Substitutions in a minibinder against a PemK/MazF toxin

The target is a type II toxin-antitoxin system PemK/MazF family toxin from the PVC group.

Target sequence: MPRANPGEVWIVDLGLAAKVRPCLILGDYPKDDELALVIIVPHTTAVRNNRWEVSIPKTFLKTGVFHLQQLQAVPVVRLQRRIGELTEEELRLVRSKLSELLHLAPPAT

Starting binder: SEEELRRFKRALRKAYAFKRVMLAGGNPSQEAWKEDDRAKEIIEAFWAKYGARLGLTLEEFVALFQ

The predicted pose of the binder on its target:
């Protein structure tokens, strides 16, 4: 089974009323002694233009945004397939916004 | 109301049809994605109005109509 790595975008079955969405993988794939969960942020075409929506155009994504407020853990079995990945710069942008959202120290760069 | 229930059931059918396409490896259009987002809004609004007050999660509520 291929593992999902941080920065990749996967189709995920979010389990909410047949909700299936592209999701950015943010956390490490769990080890055998950890909970079988991965941390993700879903992508949506339902743009609300709030400060926690991040637009990153990619050919494998429809026009839309990553909803940082929907940061969540999902069971690894919900991961369906990989559809692409973000660049290091794009991932850094998302992580910077997440640090703001969560009141964390800025990344060391 | 009966109209709200009909809209909800229609939205559910659309949502599951979209899920089947996505699980089969489909690549739906921008319009299909927007329609699915709209269907989810209808589903969630109906749950918020009629299901949440019963102490049901969205998943539990939707399961009643499966």
């Amino acid at each position: 089974m291929p593992r999902a790595n941080p920065g990749e975008v996967w189709i995920v079955d979010l389990g909410l009323a047949a909700k299936v969405r592209p999701c950015l993988i943010l956390g490490d794939y769990p080890k055998d002694d950890e909970l079988a969960l991965v941390i993700i942020v879903p992508h949506t075409t339902a743009v609300r233009n709030n400060r926690w929506e991040v637009s990153i155009p990619k050919t494998f994504l429809k026009t839309g945004v990553f909803h940082l407020q929907q940061l969540q853990a999902v069971p690894v079995v919900r991961l369906q397939r990989r559809i692409g990945e973000l660049t290091e710069e794009e991932l850094r942008l998302v992580r910077s916004k997440l640090s703001e959202l969560l009141h964390l120290a800025p990344p060391a760069t | 109301s009966e109209e709200e229930l009909r809209r909800f059931k229609r939205a559910l059918r659309k949502a599951y049809a979209f899920k089947r396409v996505m699980l089969a490896g489909g690549n739906p259009s921008q319009e299909a994605w927007k329609e699915d987002d709209r269907a989810k809004e209808i589903i969630e609004a109906f749950w918020a109005k009629y299901g949440a007050r019963l102490g049901l999660t969205l998943e539990e509520f939707v399961a009643l109509f499966q």

Every structure and binding outcome here comes from computation rather than experiment.

1. With p.Phe18Asp/p.Met22Gln, the modelled interface deteriorates sharply, and the mutant cannot be placed reliably. In the binder's first helix, Phe18 only grazes target Val20 and Arg21, while Met22 rests against target Ile11 and Val20 and hydrogen-bonds through the backbone to Arg81. Polar replacements plausibly suit this greasy patch poorly.

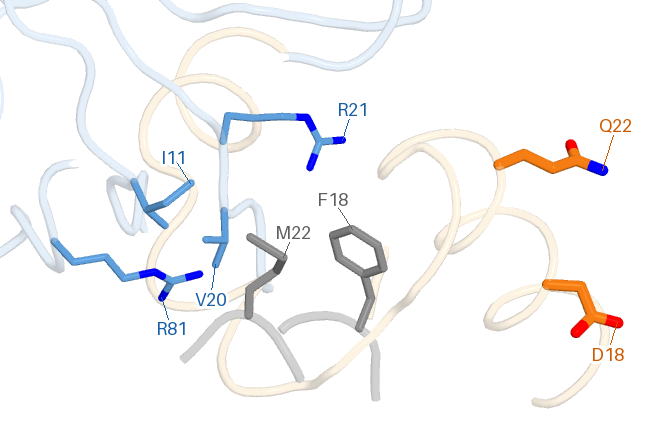
p.Phe18Asp/p.Met22Gln overlaid on the earlier pose near target Ile11, Val20, Arg21 and Arg81, with old side chains gray, new ones orange and target residues blue. Dashes in these pictures mark polar contacts in a single prediction; the discussion ignores those that don't recur across predictions.

2. The p.Tyr16Phe/p.Pro28Ile mutant ranks far lower, with no dependable binding geometry. Binder Tyr16 lies against target Ala18, and loop residue Pro28 makes a backbone hydrogen bond to target Lys62. Losing the hydroxyl or proline's rigidity could matter, but the two cannot be separated.

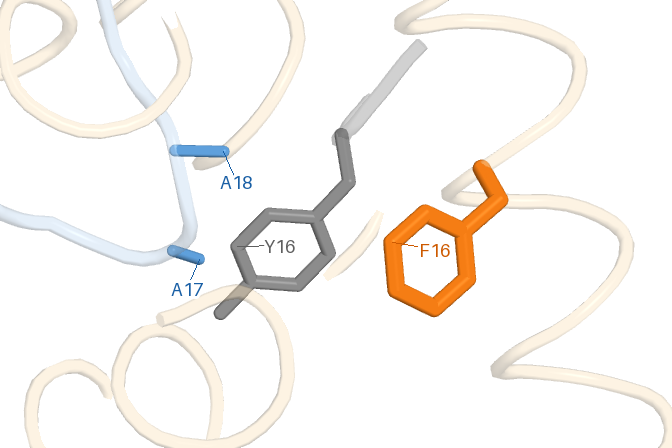
p.Tyr16Phe overlaid on the earlier pose beside target Ala17 and Ala18.

3. p.Asn27Asp/p.Lys40His comes out far ahead in the prediction. Binder position 27, in the loop, trades a hydrogen bond to target Lys62 for a salt bridge. In the second helix, His40 keeps the contact with target Lys19 while removing a positive charge close to Arg21. Both changes seem suited to a basic surface. Binder Glu59 also gains a hydrogen bond to the target's Leu16 backbone. This mutant becomes the incumbent, the best design so far and the base for further substitutions.

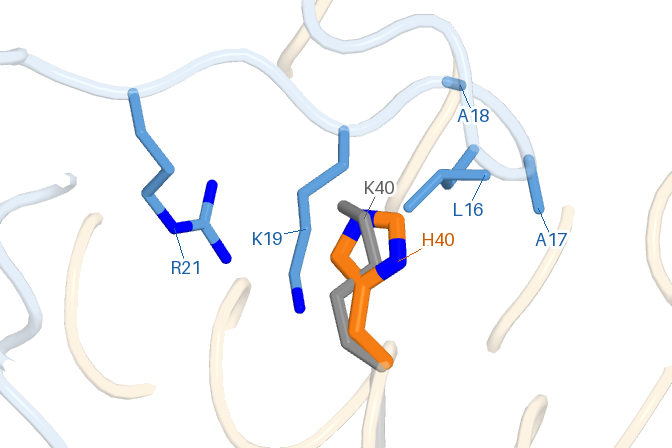
p.Lys40His beside target Leu16, Ala17, Ala18, Lys19 and Arg21.

4. p.Ala15Glu/p.Asp37Ser is predicted to be severely damaging. Binder Glu15 makes firmer contact with target Ala18 than alanine does. However, Ser37 gives up aspartate's salt bridge to target Arg21 and hydrogen bonds to Thr44 and Thr45, probably a costly loss. Binder Glu44 and Glu59 also lose their polar links to the target. The incumbent stays.

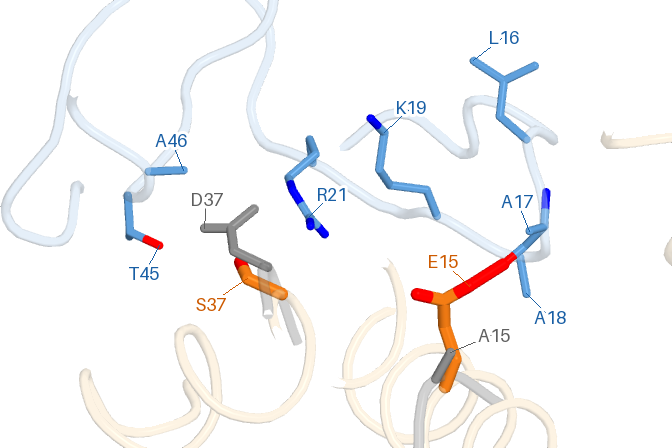
p.Ala15Glu/p.Asp37Ser near target Ala18, Arg21, Thr45 and Ala46.

5. The modelled interface improves with p.Lys19Met/p.Trp33His. Binder Met19 forfeits a salt bridge to target Asp13 but still lies against Ala18 and Val20, which may favor a nonpolar side chain. Binder His33 retains target Lys62 while releasing Arg21 and Pro22. Elsewhere, binder Leu23 meets target Val20 and binder Leu58 meets target Leu16, possibly reflecting a better fit. Both substitutions are carried forward.

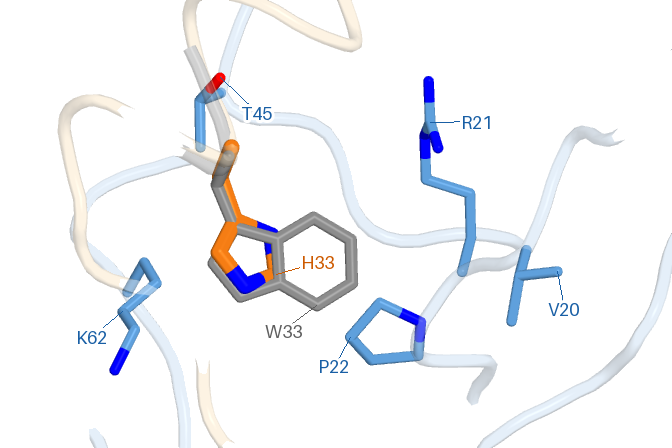
p.Trp33His among target Val20, Arg21, Pro22, Thr45 and Lys62.

6. p.Ala15Met/p.His33Gln falls far behind in the prediction. Binder Met15 settles against target Ala17 and Ala18, and Gln33 adds target Thr45 to its Lys62 contact. These gains do not explain the result, although binder Glu59 again loses its bond to the target's Leu16 backbone. Neither substitution is kept.

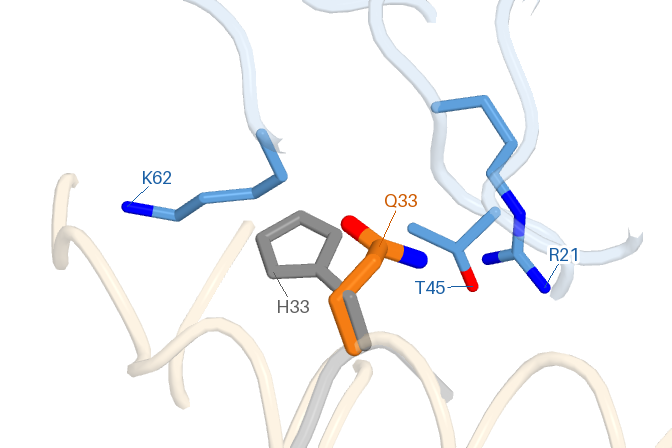
p.His33Gln near target Arg21, Thr45 and Lys62.

7. p.Gln30Met/p.Val62Leu is predicted to diminish binding greatly. Binder Gln30 touches target Lys62 and Thr63 and hydrogen-bonds to the Thr63 backbone. Methionine cannot supply that bond and meets target Thr45 instead. In the third helix, binder Leu62 reaches target Leu16 as well as Ala17, while the first helix loses contact with target Ala18 and Ile11, suggesting a shifted fit. The incumbent holds.

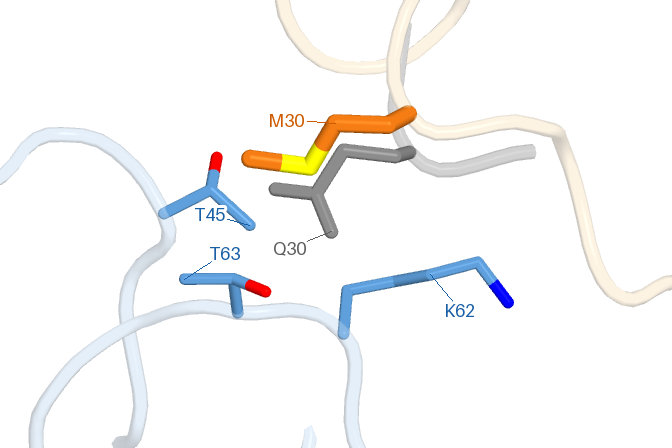
p.Gln30Met near target Thr45, Lys62 and Thr63.

8. For p.Ala15Pro/p.Gln30Lys, the ranking is much lower and the placement uncertain. Proline may distort the binder's first helix where Ala15 skims target Ala17 and Ala18. Lysine replaces the glutamine that bonds to the target's Thr63 backbone, and could be repelled by target Lys62. The pair is dropped.

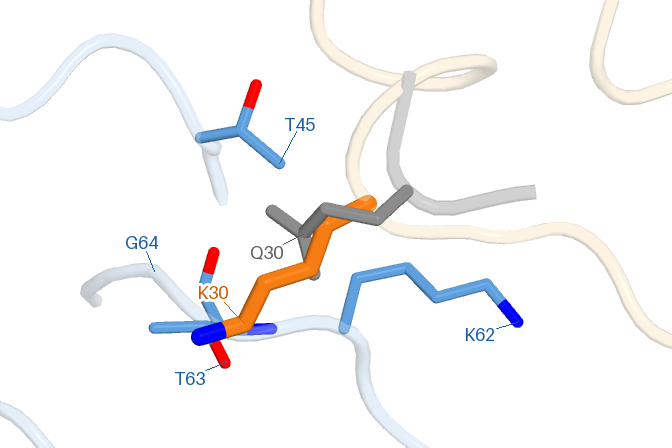
p.Gln30Lys overlaid on the earlier pose near target Thr45, Lys62, Thr63 and Gly64.

9. p.Lys34Glu/p.Asp37Glu is predicted to be advantageous. Binder position 34 only brushes target Thr45 before and after. Binder Glu37 preserves the salt bridge to target Arg21, the hydrogen bond to Thr44 and the Ala46 contact, but drops the bonds to Thr45. The contacts offer no clear explanation, though extra negative charge may complement this basic region. This mutant is the new incumbent.

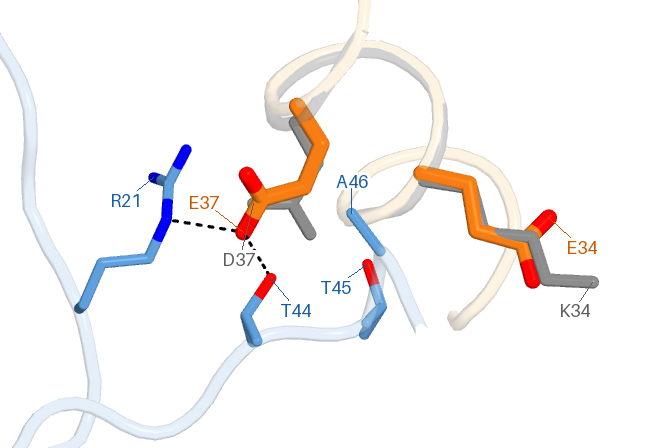
p.Lys34Glu/p.Asp37Glu beside target Arg21, Thr44, Thr45 and Ala46.

10. The p.Asp27Glu/p.Glu44Asp mutant ranks lower. Both substitutions conserve charge, yet binder position 27 loses its salt bridge to target Lys62, and position 44 loses its bridge to target Lys19. Side-chain length appears to matter as well as charge. The incumbent remains.

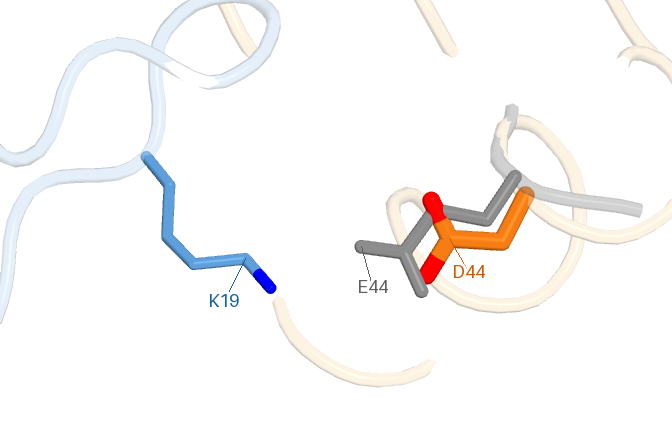
p.Glu44Asp with target Lys19.

11. With p.Tyr16Leu/p.Glu44Ala, the modelled interface deteriorates. Binder Leu16 scarcely reaches target Ala18, which tyrosine covers, and Ala44 has no acid to pair with target Lys19. Either loss could be responsible, and neither substitution is retained.

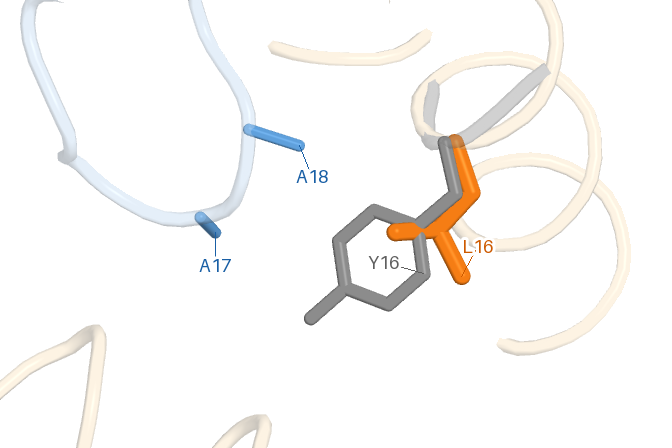
p.Tyr16Leu beside target Ala17 and Ala18.

12. p.Gln30Glu/p.His33Tyr comes out behind in the prediction. Binder Glu30 touches target Lys62 but loses the Thr63 backbone bond, perhaps because it lacks glutamine's hydrogen-bond donor. Binder Tyr33 adds target Pro22 to the Thr45 and Lys62 contacts that histidine now makes, while binder His40 leaves target Ala18. The incumbent stands.

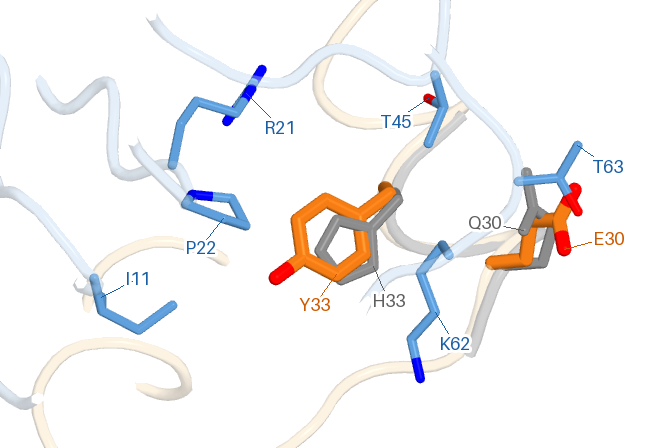
p.Gln30Glu/p.His33Tyr near target Pro22, Thr45, Lys62 and Thr63.

13. p.His40Trp/p.Ile43Leu ranks far lower. Binder Trp40 extends histidine's contacts with target Ala18 and Lys19 to Ala17, whereas Leu43 loses isoleucine's faint touch on Ala17. Binder Leu58 parts from target Leu16, so the larger ring may be displacing that target loop. Both substitutions are discarded.

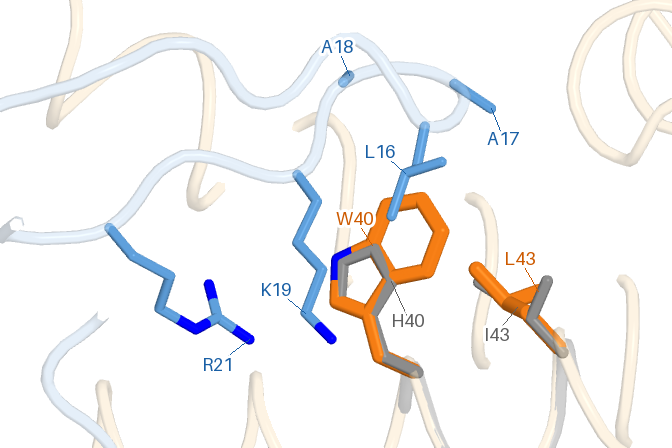
p.His40Trp/p.Ile43Leu beside target Leu16, Ala17, Ala18 and Lys19.

14. The prediction for p.Glu37Gln/p.Val62Phe is a steep decline in binding. Binder Gln37 keeps target Thr44 and Ala46, but its link to Arg21 becomes a neutral hydrogen bond. Binder Phe62 spreads from target Ala17 onto Leu16, and binder Glu59 loses its bond to the Leu16 backbone. Lost charge and added bulk are both plausible causes. The incumbent is unchanged.

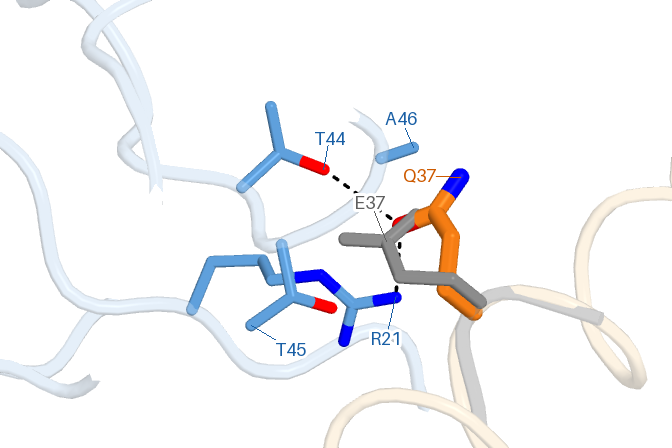
p.Glu37Gln among target Arg21, Thr44, Thr45 and Ala46.

15. p.Leu23Trp/p.His40Ser is predicted to be strongly damaging. Binder Trp23 keeps target Val20 and Gln80, adding an Asp13 contact and a backbone hydrogen bond with Gln80. Binder Ser40 hydrogen-bonds to target Arg21 but abandons Ala18 and Lys19. Serine may be too small there, or tryptophan too large at position 23. Neither is adopted.

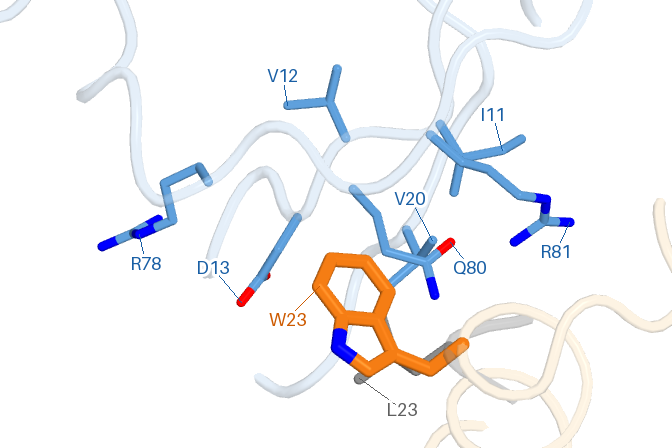
p.Leu23Trp near target Asp13, Val20, Gln80 and Arg81.

16. The modelled interface deteriorates markedly with p.Pro28Val/p.Leu58Trp. Binder Val28 preserves the backbone bond to target Lys62, and Trp58 touches target Ala17 in addition to Leu16. Yet binder Met22 leaves target Ile11, and binder Gly26 loses its backbone bond to target Arg81. The bulkier side chain or a looser binder loop may shift the fit. The incumbent is retained.

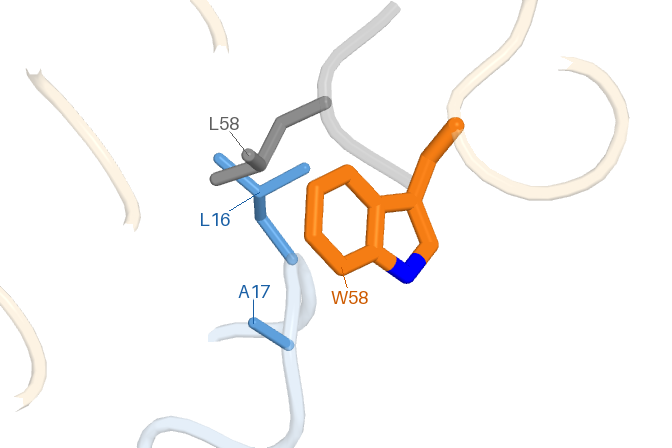
p.Leu58Trp beside target Leu16 and Ala17, with the old binder overlaid on the new pose.

The best design overall is mutant 9, which carries p.Lys19Met/p.Asn27Asp/p.Trp33His/p.Lys34Glu/p.Asp37Glu/p.Lys40His. It ranks far higher than the starting binder, and its interface is predicted with confidence.

Final binder: SEEELRRFKRALRKAYAFMRVMLAGGDPSQEAHEEDERAHEIIEAFWAKYGARLGLTLEEFVALFQ

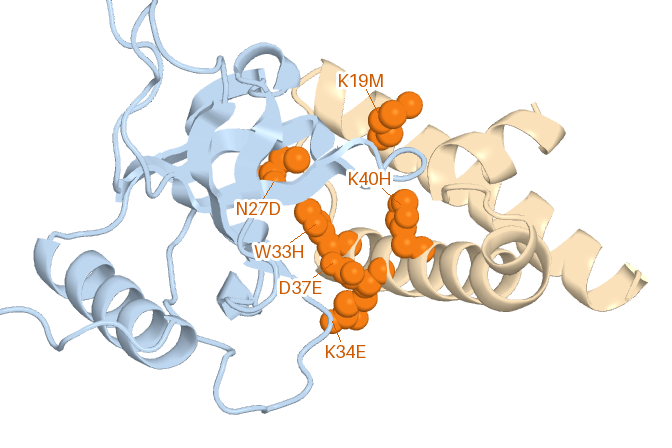
The final complex, with the target pale blue, the binder pale orange and side chains that differ from the start as orange spheres.

What does this target want? Because substitutions come in pairs, each single-position preference is an inference. The predictions favor acids facing the target's basic residues: binder Asp27 at Lys62, Asp36 and Glu37 at Arg21, Glu41 at Arg48, and Glu44 at Lys19. Position 37 accepts either acid, while positions 27 and 44 appear sensitive to length.

They also favor moderately sized nonpolar side chains: binder Met19, Met22 and Leu23 around target Val20, and binder Leu58 and Val62 against target Leu16 and Ala17. Binder Tyr16 covers target Ala18, and histidines suit binder positions 33 and 40. Hydrogen bonds to the target's backbone complete the modelled interface, from binder Gln30 to Thr63 and binder Glu59 to Leu16, alongside backbone bonds from binder Met22 and Gly26 to Arg81 and binder Pro28 to Lys62.

The predictions argue against neutralizing binder position 37, placing positive charge near target Arg21, replacing binder Ala15, Pro28 or Gln30, and adding bulk beside the target's Leu16 to Ala18 loop. Extra contacts there repeatedly accompany losses elsewhere and a lower rank.